The target is the flagellar protein FlgN from Verrucomicrobiae: MSFPPDSHSAGGTNSSHEELVALAYALQSHIELCGEILAVVQQEHQQLKTNQIEDVTQLQEARQGMLERLTTAQAEIVRHKDSWMALTEAQKTSMPEIGQRLQHCTDLIMKIVSLDRENEQLMLRNKLVPPGHLPPAERQNPNLVAKLYKDQP

The starting binder is a 122-residue nanobody: QVQLQESGGGLVQPGGSLRLSCAASGYTSLFSASNWVRQAPGEGREWVSGIEPLTGDTYYADSVKGRFTIARDNVKNTLYLLMDSLKSDDTAVYYCARGRSVTTPLDEYLYWGQGTQVTVSS

This is the structural model for those sequences.
């Protein structure tokens, strides 16, 4: 029994292409979400830099649900990542948009994280948050600190 | 400003269960890990469990693995610790805390709650 050798795609090959198309779509949606979040964080930054914030409640409301949306979007990308990582370099080169979108997502997330942390520092400088600190010293465990660092060889 | 408030502690018998909650209010950083840390009488702090902010991946200390479950509700901005099969060794004040990651050293945590007492005694 013989079949034409190249007219039947293996189900895995066809399924892998569909998975990568789904990944490209999920990445584009994630980029759009990151753009929305970056705009909010940039607006916060400008307001903090110019000392125009009297009540941080409005900032918190603007951020409502953003972490849930980011977490959900990242989980969708992770569902497809193994298919991408299994490709040869030649296969990855034939779909340059996925690698480009992965890099774009990474760059946007890094930018958002960096700016969010800068906003936190501005909040501290403007006395809009209390400084972070440890509880009283009698509650600290020196052995716990050593335990955290004991993974050194 | 972030304020963290724990609740749900109490007295329970060995083998019992408790659910701790931690409500966060005020300006909340998008990218800090949420953690539970405990301090037993006369001892320092021990990291118990944490959740990474973006991945939602959960992590546990070996002493509680399989018995404790960490969860969060990003809409209500609330962190939970479900504690099952409690032992006398679990007696401690339990704090919720925020660090940059679950591997952040405890002395670099950004914010701490007030703590809630859990006592496991026959």
């Amino acid at each position: 029994m013989s079949f034409p050798p190249d007219s039947h795609s293996a189900g895995g090959t066809n399924s892998s292409h569909e998975e990568l198309v789904a990944l490209a779509y999920a990445l584009q949606s994630h980029i759009e979400l990151c753009g929305e979040i970056l705009a909010v964080v940039q607006q916060e930054h400008q307001q903090l830099k110019t000392n125009q914030i009297e009540d941080v409640t409005q900032l918190q409301e603007a951020r409502q649900g953003m972490l849930e949306r980011l977490t959900t979007a990242q989980a969708e990308i992770v569902r497809h990542k193994d298919s991408w990582m299994a490709l040869t370099e030649a296969q990855k080169t034939s779909m340059p948009e996925i690698g480009q979108r992965l890099q774009h997502c990474t760059d946007l997330i890094m930018k958002i994280v960096s700016l969010d942390r800068e906003n936190e520092q501005l909040m501290l400088r403007n006395k809009l948050v209390p400084p972070g600190h440890l509880p009283p010293a009698e509650r600290q465990n020196p052995n716990l600190v050593a335990k955290l660092y004991k993974d050194q060889p | 400003q972030v304020q963290l408030q724990e609740s749900g502690g109490g007295l329970v018998q060995p083998g019992g269960s408790l659910r701790l909650s931690c409500a966060a209010s005020g300006y909340t950083s998008l990218f800090s890990a949420s953690n539970w840390v405990r301090q037993a009488p006369g001892e320092g702090r021990e990291w118990v469990s944490g959740i990474e902010p973006l991945t939602g991946d959960t992590y546990y200390a070996d002493s509680v693995k399989g018995r404790f479950t960490i969860a969060r509700d990003n809409v209500k901005n609330t962190l939970y610790l479900l504690m099952d099969s409690l032992k006398s060794d679990d007696t401690a004040v339990y704090y919720c805390a925020r660090g940059r990651s679950v591997t952040t050293p405890l002395d670099e945590y950004l914010y701490w709650g007030q703590g809630t007492q859990v006592t496991v005694s026959s």

The site lies on the target's helices. The binder's CDR1 loop sets Tyr27, Leu30 and Phe31 against a surface where hydrophobic side chains surround the target's charged Arg63 and Asp116, while CDR2, CDR3 and framework residues add further contacts. Numbering runs sequentially along each chain and follows no antibody scheme.

All structures and binding outcomes here are computed, not measured. Each variant is made from, and compared with, the best design so far, called the baseline.

Would the R100F variant bind the target better or worse than the baseline?

Result: Worse, by prediction. Arg100 in the binder's CDR3 rests against target Arg117 despite their like charges. Phenylalanine would remove that repulsion, yet the variant cannot be placed reliably on the target. Arginine's reach or charge may be worth more than the repulsion costs.

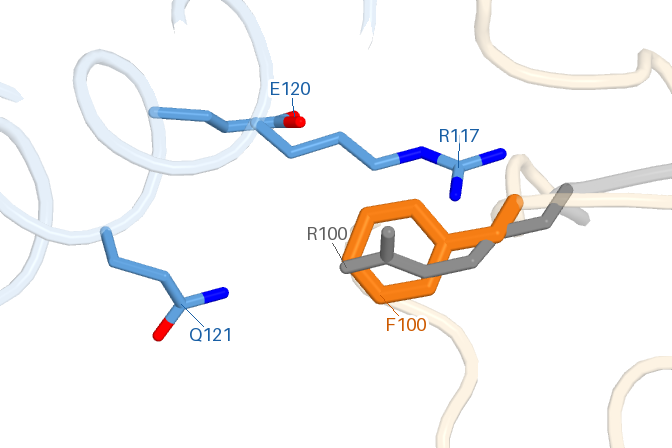
R100F is shown with the old side chain gray, the new one orange, and target Arg117, Glu120 and Gln121 blue. Only one of the repeated predictions is pictured each time, with dashes for its possible hydrogen bonds; the description keeps to bonds found in a majority of the models.

What does S29E do to binding?

Result: It weakens predicted binding. The binder's Ser29 hydrogen-bonds to target Asp116, and with glutamate there is no dependable model of the complex. A longer, negative side chain probably suits that acidic neighbour less well than a small hydroxyl.

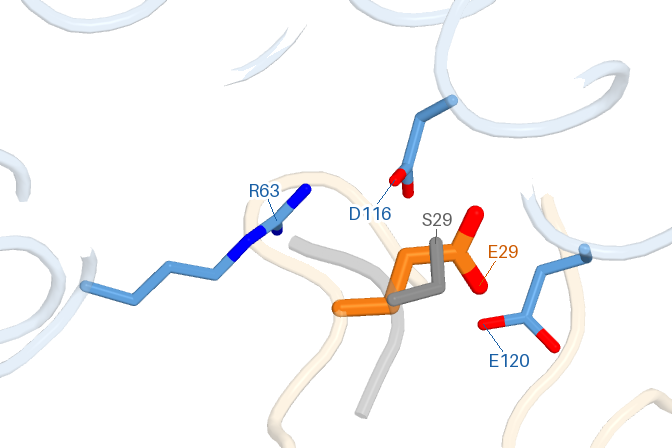
S29E is shown with target Arg63, Asp116 and Glu120.

Does L30E/D107F damage the interface?

Result: Yes, binding is expected to suffer. The binder's Leu30 lies against target Arg63 and Asp116, bonding to the latter through its backbone, while Asp107 in CDR3 has no lasting contact. The variant's placement is uncertain. A negative charge beside Asp116 is a plausible cause, though the two replacements are not separated.

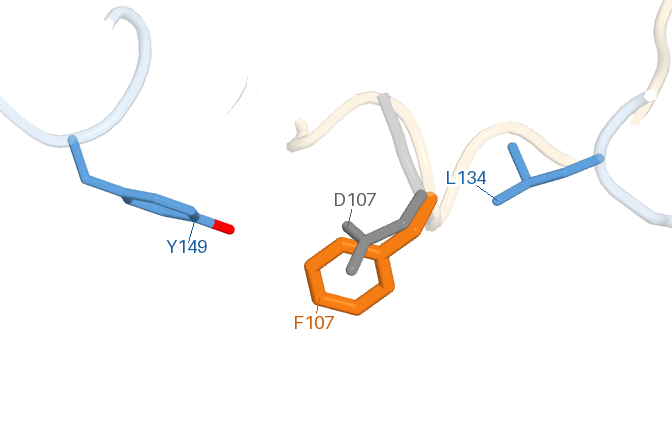
D107F is shown with target Leu134 and Tyr149, the variant overlaid on the baseline pose.

What is the effect of T28I on binding?

Result: Positive, as modelled. Thr28 in CDR1 only grazes target Arg63, whereas Ile28 nestles against target Gln60 and makes a backbone hydrogen bond to it. The binder's Arg100 also gains a salt bridge to target Glu120. The larger, nonpolar side chain may seat the loop better. T28I joins the baseline.

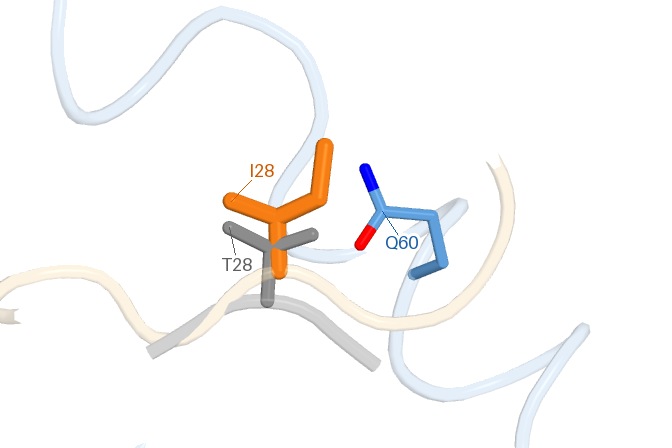
T28I is shown with target Gln60.

Does L30Q affect how the binder binds?

Result: It seems to, as predicted binding weakens sharply. The binder's Leu30 touches target Arg63 and holds a backbone bond to Asp116, but with glutamine no reliable arrangement emerges. Arginine's stem is hydrocarbon, so it may favor a nonpolar neighbour over an amide.

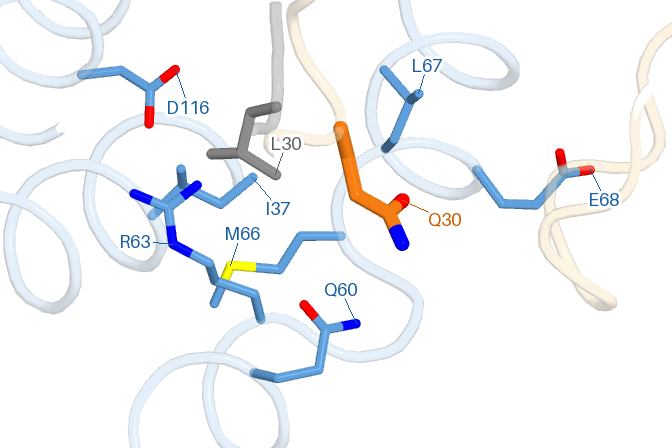
L30Q is overlaid on the baseline pose, with target Arg63, Met66, Leu67 and Asp116.

What is the binding outcome of L106I?

Result: No meaningful predicted change. Leu106 in CDR3 touches target Gln140, while isoleucine keeps no consistent contact and the binder shifts. That contact appears dispensable, and the baseline retains leucine.

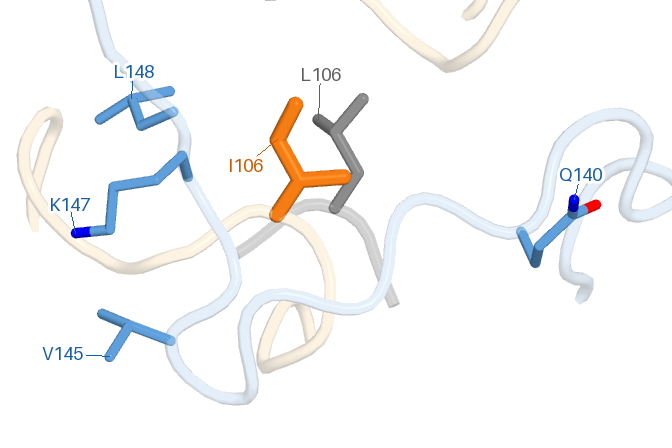
L106I is shown with target Gln140, Val145, Lys147 and Leu148.

Would L30N/Y111I bind better or worse than the baseline?

Result: Far worse, by prediction. In the baseline, binder Leu30 meets target Arg63 and Asp116, and Tyr111 in CDR3 leans on target Val129. The variant has no trustworthy placement. Both replacements alter contacting residues, so this pair alone cannot assign blame.

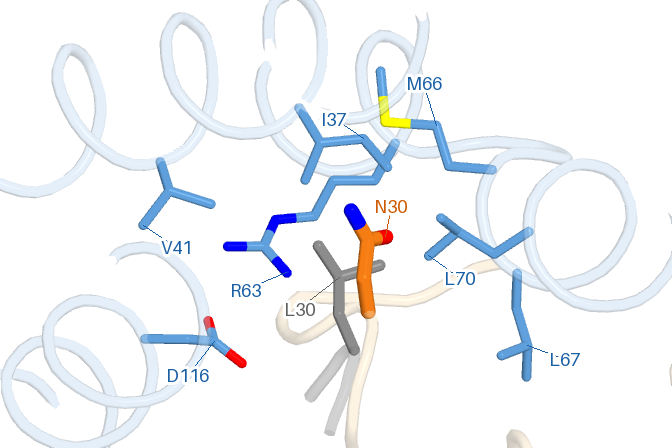
L30N is shown with target Arg63, Met66, Leu67 and Asp116.

What does G26A/T103L do to binding?

Result: It greatly weakens modelled binding. Gly26 in CDR1 just brushes target Gln60, and Thr103 in CDR3 has no regular partner, yet the variant cannot be positioned with confidence. These contacts do not explain the loss. The loop may need glycine's backbone freedom, but the leucine could also be responsible.

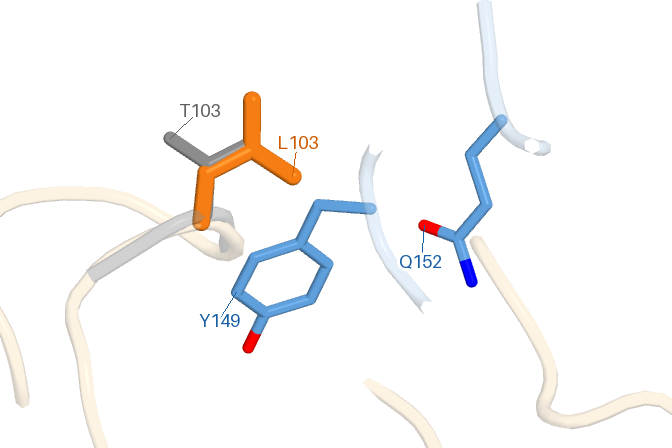
T103L is overlaid on the baseline pose, with target Tyr149 and Gln152.

Does Y27T damage the interface?

Result: Yes, predicted binding suffers badly. The binder's Tyr27 spreads across target Val56, Leu59, Arg63 and Met123 and hydrogen-bonds to Arg63. Threonine is probably too short to cover that surface, and the modelled complex becomes unreliable.

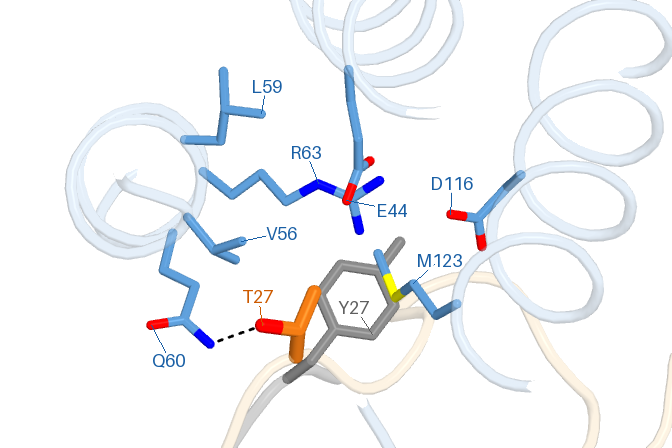
Y27T is shown with target Val56, Leu59, Arg63 and Met123.

What is the effect of R100T?

Result: Negative, and strongly so in the prediction. In this baseline, binder Arg100 both lies along target Arg117 and pairs with target Glu120. Threonine has neither the length nor the charge to do the same, and no convincing pose appears. As with phenylalanine, removing a like-charge pair does not seem to repay the loss of arginine.

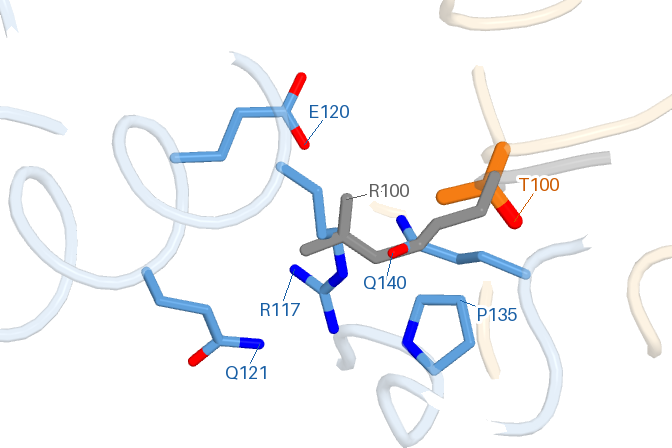
R100T is shown with target Arg117, Glu120 and Gln121.

Does L54I/L110Q affect binding?

Result: It does not appear to, with predicted binding about level. In CDR2, position 54 trades contact with target Leu70 for a backbone hydrogen bond to Thr71. In CDR3, Leu110 rests on target Glu120, whereas Gln110 only skims Glu120, Gln121 and Leu124.

As the pose moves, binder Arg72 gains a bond to target Thr71. Binder Gln1 leaves target Pro130, and binder Tyr27 loses its Leu59 contact and Arg63 bond. Gains and losses may cancel, and neither replacement is kept.

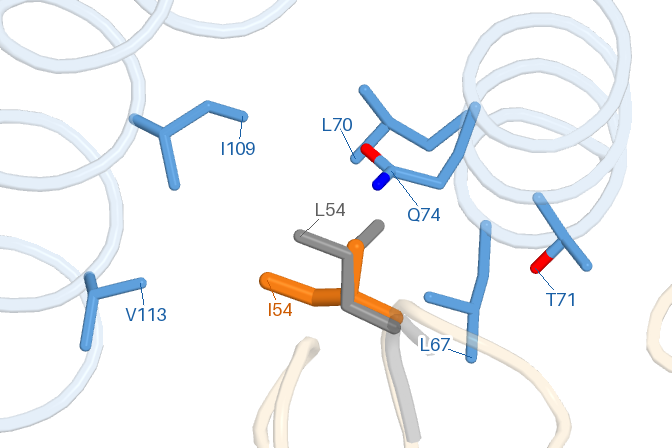
L54I is shown with target Leu70, Thr71 and Gln74.

What is the binding outcome of F31W?

Result: A large predicted reduction. Phe31 in CDR1 fits among target Leu70, Ile112, Val113 and Asp116, while the tryptophan variant finds no reliable fit. This mostly hydrophobic recess may lack room for a second ring.

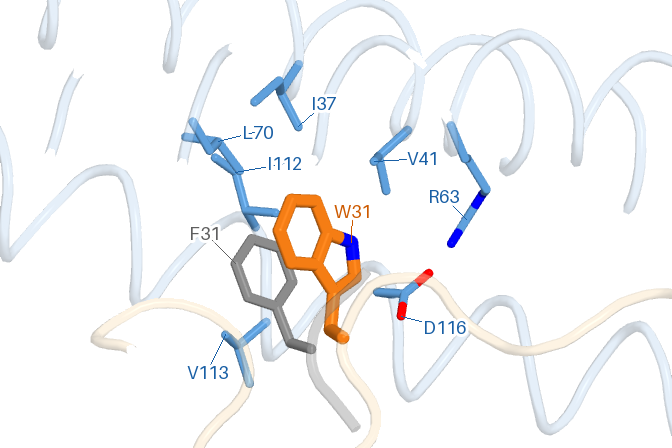
F31W is shown with target Leu70, Ile112, Val113 and Asp116.

Would L30N alone bind better or worse than the baseline?

Result: Far worse, as computed. Binder Leu30's contacts with target Arg63 and Asp116 again give way to an uncertain pose. Asparagine is therefore enough to cause a large loss without Y111I. It is roughly leucine's shape, which points to polarity as the problem.

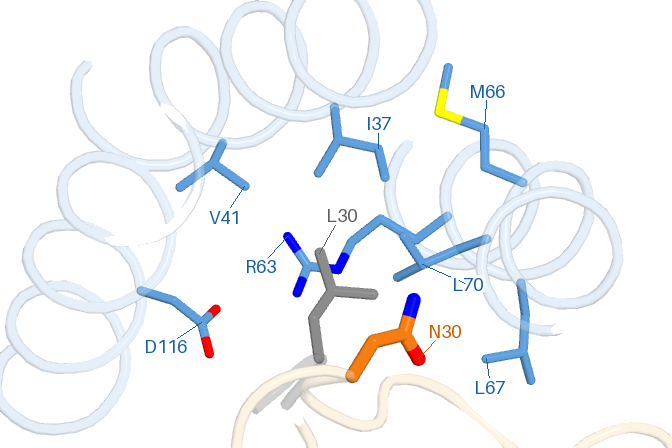
L30N is shown with target Ile37, Val41, Arg63 and Asp116.

What does Y109F/L110Q do to binding?

Result: It strengthens predicted binding. Neither tyrosine nor phenylalanine at CDR3 position 109 holds a target contact, and binder Gln110 exchanges leucine's packing against target Glu120 for glancing contacts with Glu120, Gln121 and Leu124.

The gains appear in CDR1 as the binder resettles. Its Gly26 and Ser29 make backbone hydrogen bonds to target Gln60 and Glu120, respectively, and its Tyr27 reaches target Asn119. The binder gives up Gln1's contact with Pro130, Ile28's bond to Gln60 and Arg100's salt bridge. The benefit seems indirect and cannot be credited to either replacement alone. Both join the baseline.

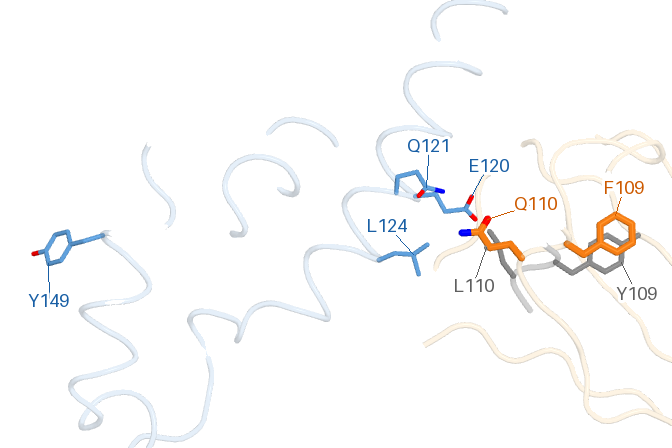
Y109F/L110Q is shown with target Glu120, Gln121, Leu124 and Tyr149.

Does L30I/Q110L damage the interface?

Result: Yes, binding is expected to suffer greatly. Binder Ile30 keeps the contact with target Arg63 and the backbone bond to Asp116, but packs against Leu67 instead of Asp116. The restored Leu110 returns to target Glu120.

In the altered pose, binder Tyr27 trades target Asn119 for Val56, binder Ser29 loses its Glu120 bond, and binder Leu54 leaves target Gln74. Isoleucine's branch near the backbone may displace CDR1, or the reversion may undo the previous gain.

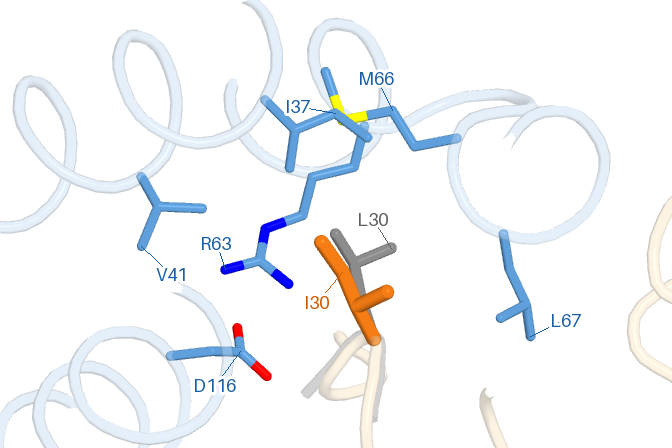
L30I is shown with target Arg63, Leu67 and Asp116, the baseline binder overlaid on the new pose.

What is the effect of S32A?

Result: Negative, by a wide predicted margin. Neither serine nor alanine at this CDR1 position steadily touches the target, yet the pose changes. Binder Ile28 regains its packing and bond with target Gln60, while the recently acquired contacts of binder Gly26, Tyr27 and Ser29 disappear. The serine hydroxyl may support the loop's shape from within.

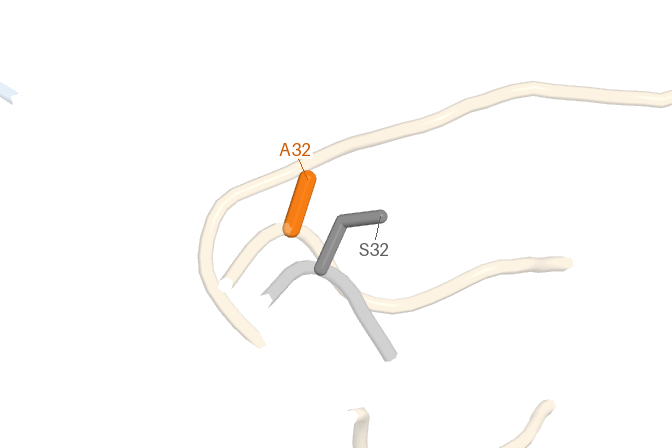
S32A is shown, with no target residue near enough to draw.

Does Y27I affect how the binder binds?

Result: It seems to, with a steep fall in computed binding. Binder Tyr27 now hydrogen-bonds to target Glu44 and Arg63 and lies against Leu59, Arg63, Asn119 and Met123. Isoleucine reaches only target Val56 and Met123, and a new bond from binder Arg72 to target Thr71 in the shifted pose does not compensate. Together with Y27T, this suggests a need for a long aromatic side chain with a polar tip.

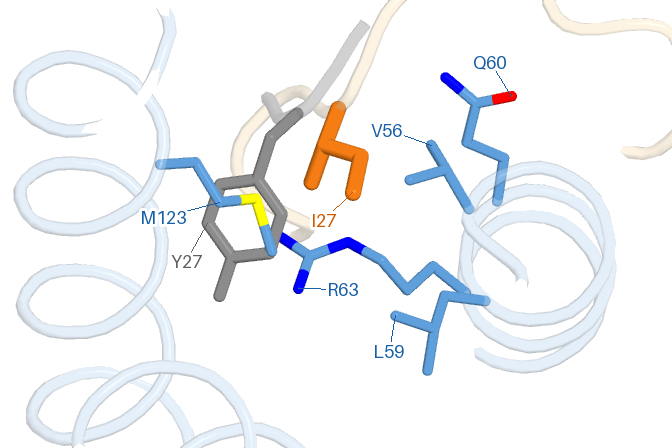
Y27I is shown with target Val56, Leu59, Arg63 and Met123, the baseline binder overlaid on the new pose.

What is the binding outcome of L30M?

Result: A predicted improvement. Binder Met30 preserves leucine's contacts with target Arg63 and Asp116, including the backbone bond, and adds target Met66. Methionine is nonpolar, unlike glutamate, glutamine and asparagine, and unbranched, unlike isoleucine. It can plausibly reach farther without disturbing the loop, and it is kept.

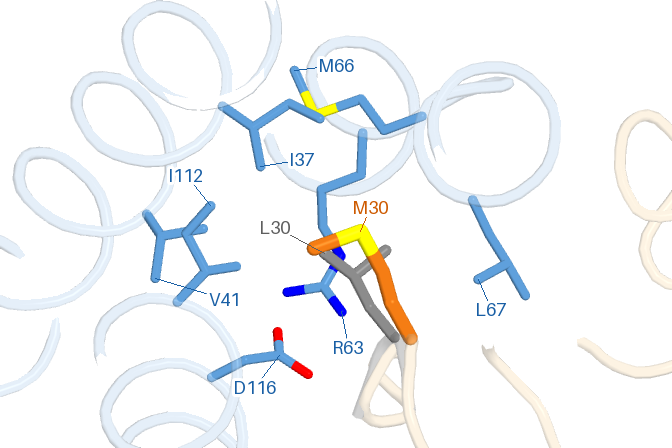
L30M is shown with target Arg63, Met66 and Asp116, the previous binder overlaid on the new pose.

The best design of the series carries T28I/L30M/Y109F/L110Q: QVQLQESGGGLVQPGGSLRLSCAASGYISMFSASNWVRQAPGEGREWVSGIEPLTGDTYYADSVKGRFTIARDNVKNTLYLLMDSLKSDDTAVYYCARGRSVTTPLDEFQYWGQGTQVTVSS

It is predicted to bind far better than the starting nanobody, with moderate confidence in the modelled interface.

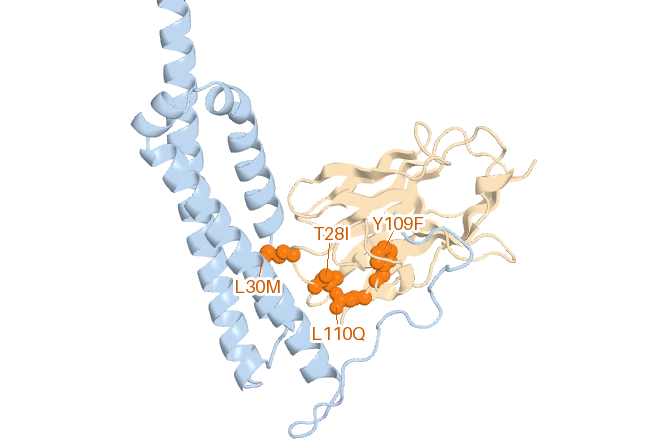
The final complex shows the target in pale blue and the binder in pale orange, with side chains that differ from the start as orange spheres.

Against this target, the predictions favor an interface carried by CDR1. Binder position 27 is best as tyrosine, bonding to target Glu44 and Arg63 while covering Leu59 and Met123. Serine at 29 suits target Asp116 and Glu120, flexible, nonpolar methionine at 30 reaches target Met66, and phenylalanine at 31 fits beside target Leu70, Ile112 and Val113. Isoleucine at 28 and serine at 32 seem to help position the loop, and glycine at 26 is prudent to keep.

Around that core, binder Leu54 meets target Leu70, Thr71 and Gln74, and framework Asn74 and Val75 bond to target Glu68 and Gln64. In CDR3, the predictions favor Arg100 despite its like-charged neighbour, and Phe109 with Gln110 as a pair, while Tyr111 bonds to target Glu120. They argue against acidic side chains near target Asp116, polar ones at binder position 30, smaller ones at 27 and a larger ring at 31, and against assuming that a loop residue without target contacts is free to change.